The target is a winged helix-turn-helix domain-containing protein.

Target sequence: MESQKKEILKSLKDGNKLTQIDAFELFKCWRLAARIKNLRDDGHQIHTEIVTLPNKKRIAYYSLIKEAPHEMASIT

Starting antibody Fv, with VH and VL each numbered sequentially: VH: QVQLVQSGAEVKKPGASVKVSCKASGYTFTDYFMHWVRQAPGQGLEWMGETEFDDGSTTYNEKFKGKATMTRDTSTSTAYMELSSLRSEDTAVYYCTISERDDYPLIYWGQGTLVTVSS VL: DIVMTQTPLSLSVTPGQPASISCRSSQSSVLDLLSQLFEWYLQKPGQSPKLLIYKVSNRASGVPDRFSGSGSGTDFTLKISRVEAEDVGVYYCFQSSEESLTFGQGTKLEIK

Every structure and binding outcome described here comes from computation rather than experiment.

The first candidate carries VH Phe33→Trp and VH Tyr104→Trp. The phenylalanine rests against target Arg35, the tyrosine against target Trp30 and Arg31. The pair is predicted to be affinity-neutral, so the starting design remains the parent sequence. VH Trp33 keeps the Arg35 contact, while VH Trp104 finds no steady partner. The larger rings appear to add nothing overall.

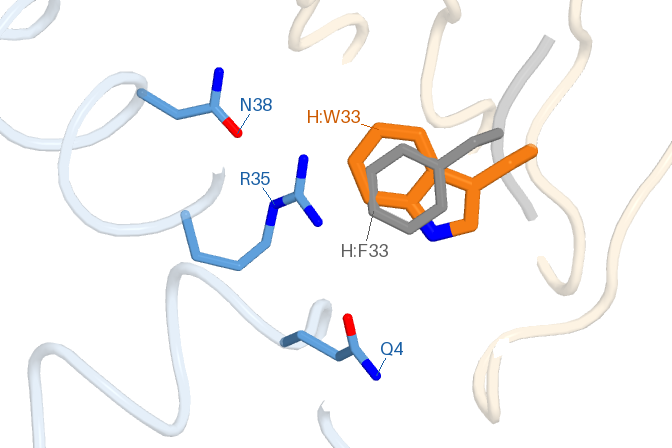
VH Phe33→Trp, with the old side chain gray, the new one orange, and target Gln4, Arg35 and Asn38 blue. In every panel, a dashed line is a polar contact in that particular model; the text counts only contacts that most of the models share.

Next come VL Leu34→Tyr and VL Leu101→Ala. The first leucine touches target Gln20 and Ile21, the second target Arg31. In short, the prediction is better binding, and both mutations are kept. VL Tyr34 lies against target Ile21, Phe24 and Trp30, while VL Ala101 only grazes Arg31. An aromatic ring plausibly suits this hydrophobic patch, although either mutation could be responsible.

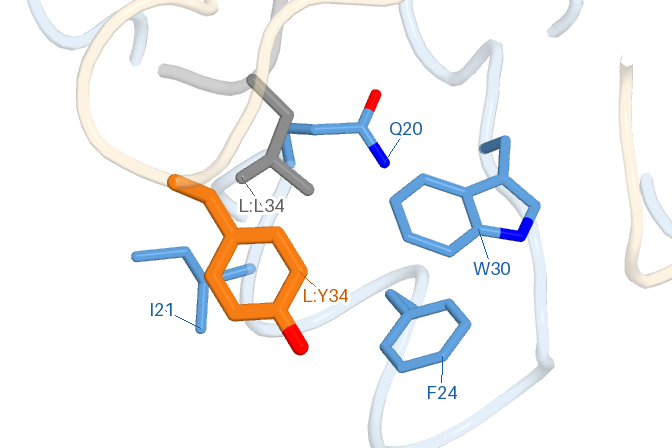
VL Leu34→Tyr beside target Gln20, Ile21, Phe24 and Trp30.

VH Ser57→Ala and VL Ser96→Ala each remove a hydroxyl. The VH serine hydrogen-bonds to target Lys5; the VL serine touches target Arg31 and bonds to it through its backbone. Predicted affinity turns out lower, and the parent sequence stands. VH Ala57 touches Lys5 without bonding, and VL Ala96 keeps only the backbone bond. Either loss could matter.

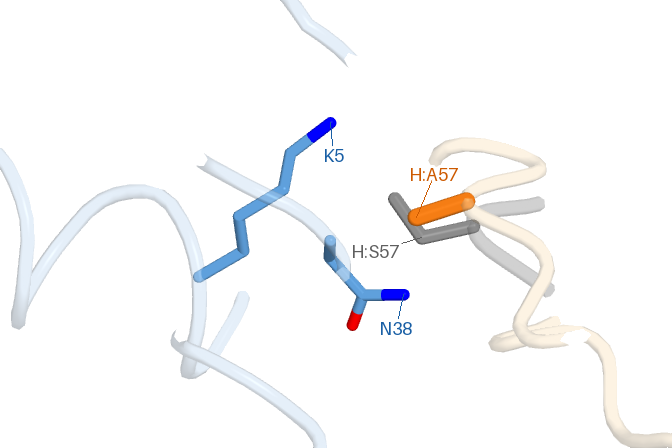
VH Ser57→Ala near target Lys5 and Asn38.

Another candidate combines VH Glu52→Asp, Ser57→Ala and Thr59→Leu. The old residues hydrogen-bond, respectively, to the target's Gln4 backbone, to Lys5, and to Arg35 and Asn38. These mutations raise the modelled affinity, and all three enter the parent sequence. The bonds disappear, but VH Leu59 settles against target Ala34 and Lys37. Nonpolar contact with this helix may outweigh hydrogen bonds that compete with water, though the leucine's share is not isolated.

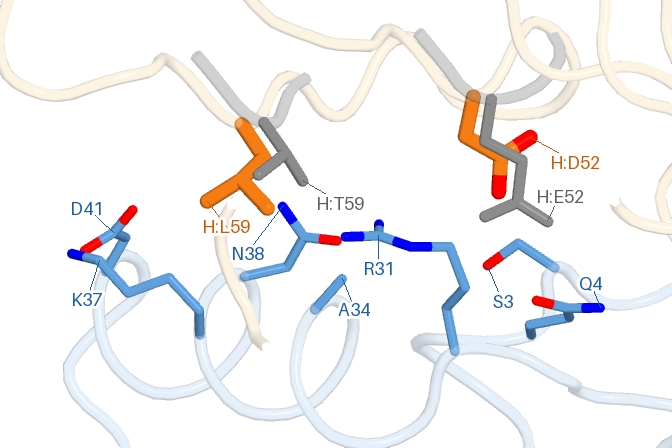
VH Thr59→Leu and Glu52→Asp with target Ser3, Gln4, Ala34, Lys37 and Asn38.

VH Leu59→Ile is tested with VL Leu31→His and VL Ala101→Asp. The old residues respectively touch target Ala34 and Lys37, pair backbones with target Arg58, and graze target Arg31. Predicted engagement of the target falls sharply, and the candidate is dropped. No reliable bound structure emerges, so contacts cannot explain the loss.

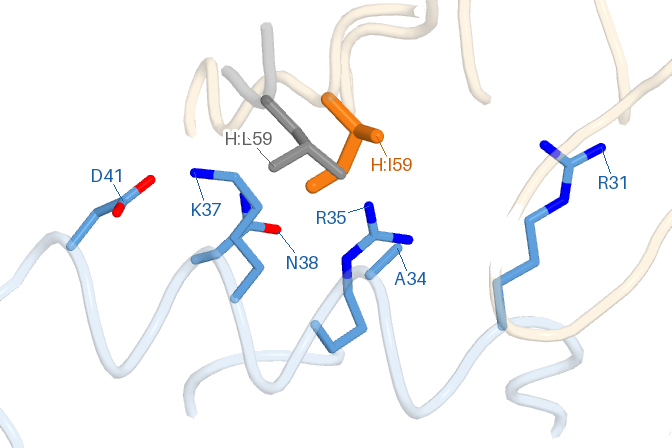
VH Leu59→Ile with target Ala34, Arg35, Lys37 and Asn38.

VH Asp102→Pro accompanies VL Ser96→Ala. The aspartate touches target Lys28 and hydrogen-bonds through its backbone to target Trp30; the serine contacts target Arg31. The change is computed to be strongly affinity-reducing and is discarded. The binder shifts, VH Pro102 has no stable partner, and VL Ala96 scarcely reaches Arg31. Proline restricts the backbone and lacks an amide hydrogen, which may disturb the loop's fit.

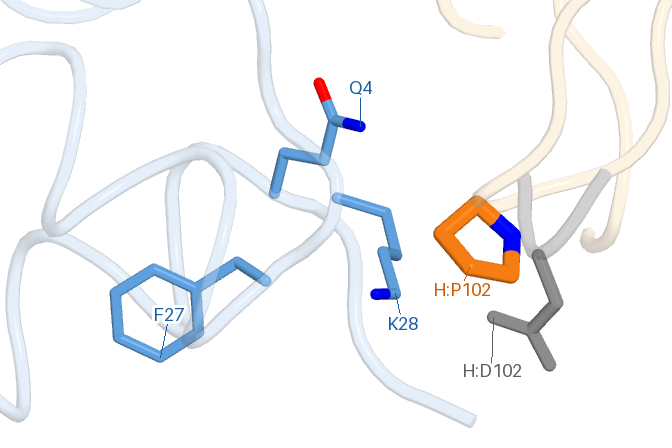
VH Asp102→Pro near target Gln4, Phe27 and Lys28, with the old binder overlaid on the new pose.

VL Leu33→Ile is paired with VL Ser96→Ala, at positions touching target Ile21 and Arg31, respectively. The forecast is much worse binding, so neither is kept. VL Ile33 still meets Ile21, but VL Ala96 and VL Glu99 lose their backbone bonds to Arg31. The alanine has now appeared in three weaker candidates, which casts suspicion on it without isolating it.

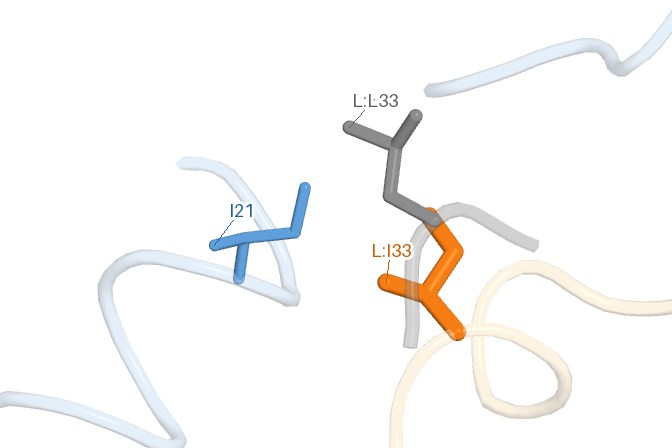
VL Leu33→Ile beside target Ile21.

The next candidate has VH Asp55→Glu and VL Leu37→Tyr. The aspartate hydrogen-bonds to target Ser3, and the leucine lies against target Trp30. Computed affinity comes out far lower, leaving the parent sequence in place. VH Glu55 trades the hydrogen bond for a salt bridge to target Lys5, and VL Tyr37 adds contact with target Gln20. Neighbouring VH Asp54 loses hold of Ser3, suggesting that the longer acid unsettles its loop.

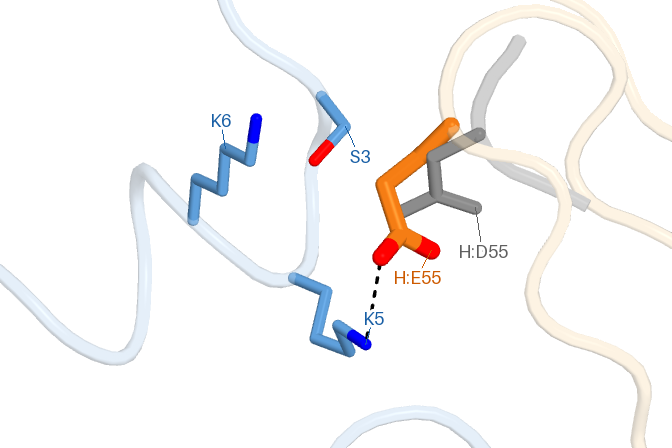
VH Asp55→Glu with target Ser3, Lys5 and Lys6.

VH Asp55→Glu is then combined with VH Asp103→Asn. The first aspartate bonds to target Ser3; the second just brushes target Trp30. The pair greatly lowers predicted affinity and is set aside. VH Glu55 now bonds to both target Ser3 and Lys5, and VH Asn103 rests on Trp30, yet VH Asp54 again loses Ser3. The repetition suggests that a new salt bridge may not repay disturbing a neighbour.

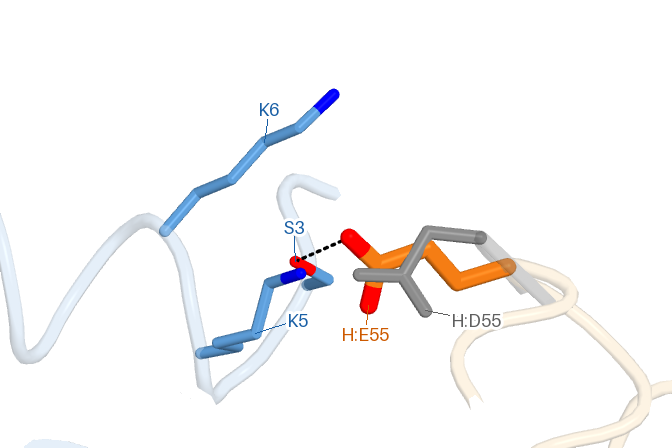
VH Asp55→Glu in this candidate, beside target Ser3, Lys5 and Lys6.

VH Leu59→Thr and VL Ser96→Ile replace the leucine on target Ala34 and Lys37 and the serine on target Arg31. Modelled engagement wanes steeply, and the parent sequence is retained. The binder cannot be placed with confidence. Since earlier designs dock with VH Thr59, the bulky, branched isoleucine is the likelier cause.

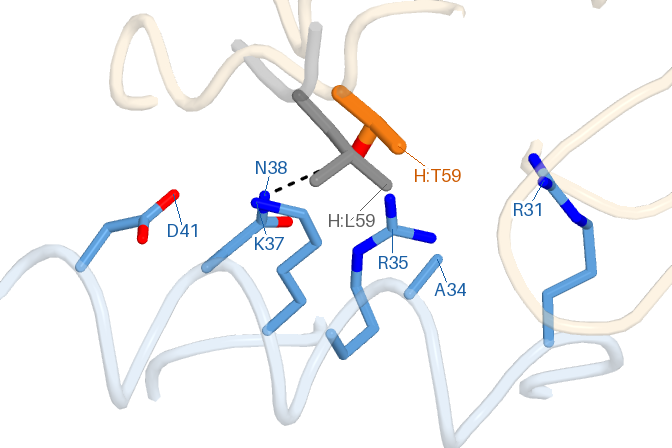
VH Leu59→Thr with target Ala34, Arg35, Lys37 and Asn38.

VH Glu50→Gln comes with VL Ser96→Gln. The glutamate forms salt bridges to target Arg31 and Arg35, and the serine also contacts Arg31. This is predicted to be a strongly affinity-reducing change and is not adopted. The binder shifts; VL Gln96 hydrogen-bonds to Arg31, but VH Gln50 hardly reaches either arginine. Glutamine preserves size while removing charge, so lost electrostatic attraction probably contributes.

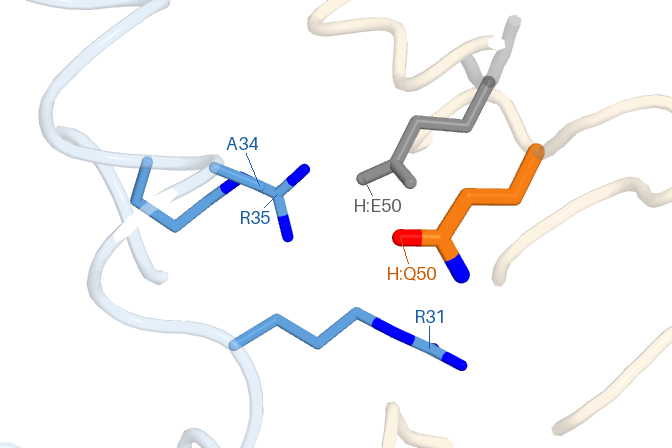
VH Glu50→Gln with target Arg31, Ala34 and Arg35.

VH Glu50→Gly and VL Leu37→Ile alter the same arginine-binding glutamate and the leucine against target Trp30. Much worse binding is expected, and both are discarded. No dependable pose is found, though the result fits a need for negative charge beside target Arg31 and Arg35.

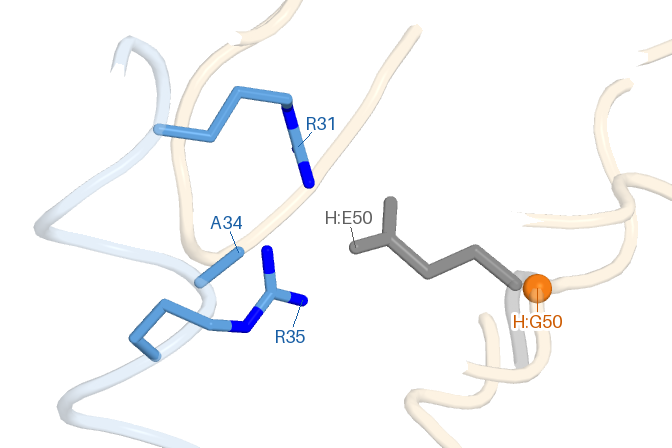
VH Glu50→Gly, overlaid on the earlier design's pose, with target Arg31, Ala34 and Arg35.

VH Ala57→Asp and VH Thr58→Ser change an alanine touching target Lys5 and a threonine grazing target Asn38. Predicted affinity turns out higher, and both join the parent sequence. VH Asp57 forms a salt bridge with Lys5, while VH Ser58 remains peripheral. The charge pair is the likelier source of the gain, despite possible repulsion from nearby target Asp42.

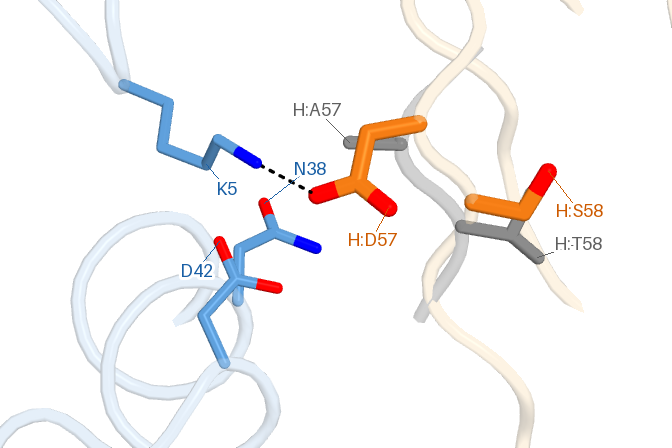
VH Ala57→Asp and Thr58→Ser with target Lys5, Asn38 and Asp42.

A further candidate carries VH Asp52→Pro, VH Asp57→Tyr and VL Ser100→Thr. VH Asp57 pairs with target Lys5, whereas VH Asp52 only skims target Ser3 and Gln4, and the serine target Arg31. The mutations sharply lower computed affinity and are dropped. VH Tyr57 touches Lys5 without a salt bridge, VH Pro52 has no steady contact, and VL Thr100 meets target Lys37. Backbone bonds from VL Glu98 and Glu99 to Arg31 also vanish, so several losses may add up.

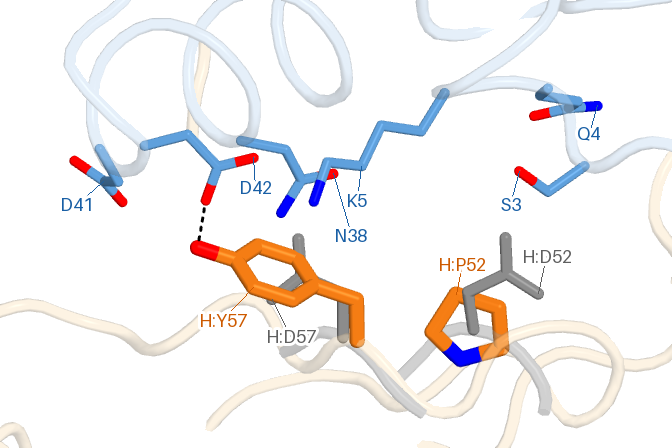
VH Asp57→Tyr and Asp52→Pro with target Ser3, Gln4, Lys5 and Asp42.

VH Asp57→Gly and VH Tyr104→Phe affect the salt bridge to target Lys5 and a ring resting on target Trp30. Predicted engagement weakens greatly, so the parent sequence stays. VH Gly57 scarcely contacts Lys5, and VH Phe104 lies against target Arg31 instead. The missing charge, a more flexible loop and the changed ring contact could each contribute.

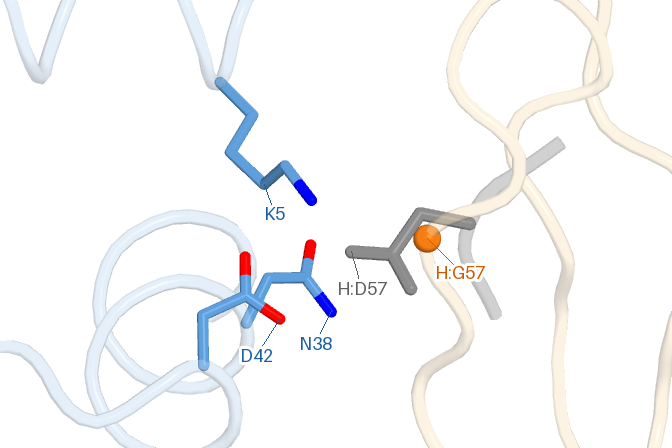
VH Asp57→Gly with target Lys5, Asn38 and Asp42.

VH Asp102→Trp is tested with VL Ser97→Thr. The aspartate contacts target Lys28 and Trp30, and the serine brushes target Ala33. The change is modelled as affinity-reducing and is not kept. VH Trp102 reproduces the old contacts, and VL Thr97 stays marginal. VH Arg101 loses its bond to the target's Glu2 backbone, but the contacts otherwise explain little.

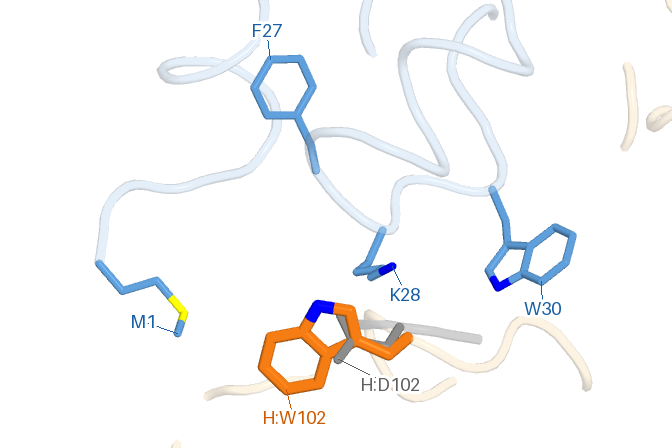
VH Asp102→Trp with target Met1, Phe27, Lys28 and Trp30.

VH Asp54→Glu accompanies VL Leu33→Trp. The aspartate bonds to the target's Ser3 backbone, and the leucine touches target Ile21 and Ile59. In brief, better binding is predicted, and this becomes the parent sequence. VH Glu54 rests on target Met1 and Ser3. VL Trp33 spans target Gln20, Ile21, Phe24 and Trp30 and hydrogen-bonds to the Trp30 backbone. The indole's broad face and polar NH plausibly suit this patch, although the two mutations are not separated.

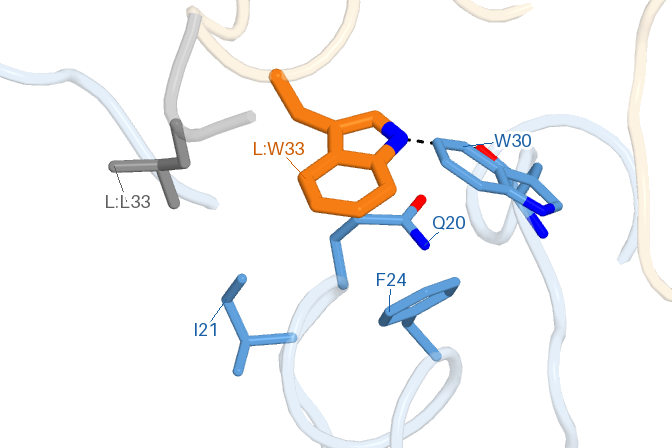
VL Leu33→Trp with target Gln20, Ile21, Phe24 and Trp30, the old binder overlaid on the new pose.

VH Leu59→Glu and VL Val30→Gln replace the leucine on target Ala34 and Lys37 and a valine skimming target Ile50 and Arg58. Modelled affinity proves far lower, and neither is retained. VH Glu59 gains a salt bridge to Lys37 and a hydrogen bond to target Asn38, but sits near target Asp41. VL Gln30 engages Ile50 and Arg58. Charge repulsion and lost nonpolar contact with Ala34 may outweigh these additions.

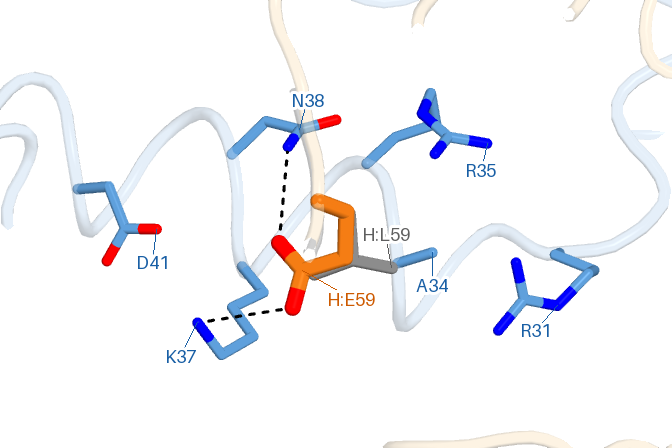
VH Leu59→Glu with target Ala34, Lys37, Asn38 and Asp41.

The best design overall is predicted to bind far better than the start. It carries VH Glu52→Asp, Asp54→Glu, Ser57→Asp, Thr58→Ser and Thr59→Leu, together with VL Leu33→Trp, Leu34→Tyr and Leu101→Ala.

Final sequence: VH: QVQLVQSGAEVKKPGASVKVSCKASGYTFTDYFMHWVRQAPGQGLEWMGETDFEDGDSLYNEKFKGKATMTRDTSTSTAYMELSSLRSEDTAVYYCTISERDDYPLIYWGQGTLVTVSS VL: DIVMTQTPLSLSVTPGQPASISCRSSQSSVLDWYSQLFEWYLQKPGQSPKLLIYKVSNRASGVPDRFSGSGSGTDFTLKISRVEAEDVGVYYCFQSSEESATFGQGTKLEIK

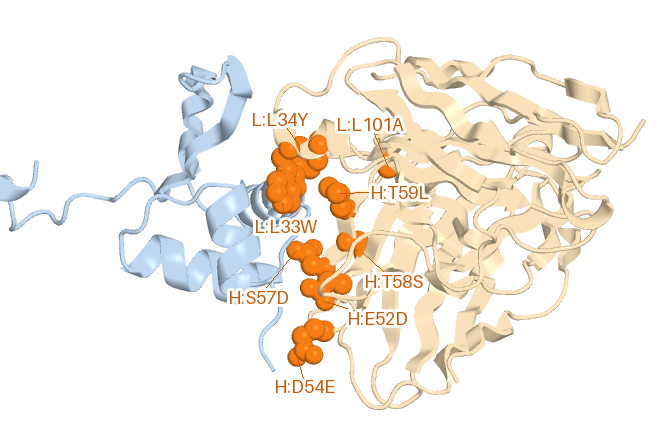
The final complex, with the target pale blue, the binder pale orange, and side chains that differ from the start as orange spheres.

Against this target, the predictions favor precisely placed acids: VH Glu50 between target Arg31 and Arg35, and VH Asp57 at target Lys5. They favor aromatic side chains at VL 33 and 34, with the tryptophan covering target Ile21, Phe24 and Trp30 and the tyrosine finishing beside target Gln20, Arg31 and Ala33. Leucine suits VH 59, against target Ala34 and Lys37. VH Arg101 holds target Glu2, Gln4 and Glu7, while VH Asp102, VH Tyr104 and VL Leu37 surround target Trp30.

The predictions disfavor removing the charge at VH 50 or 57, lengthening VH Asp55, replacing VL Ser96, putting proline at VH 52 or 102, and placing an acid at VH 59 near target Asp41. Because every candidate combines mutations, each of these preferences remains an inference.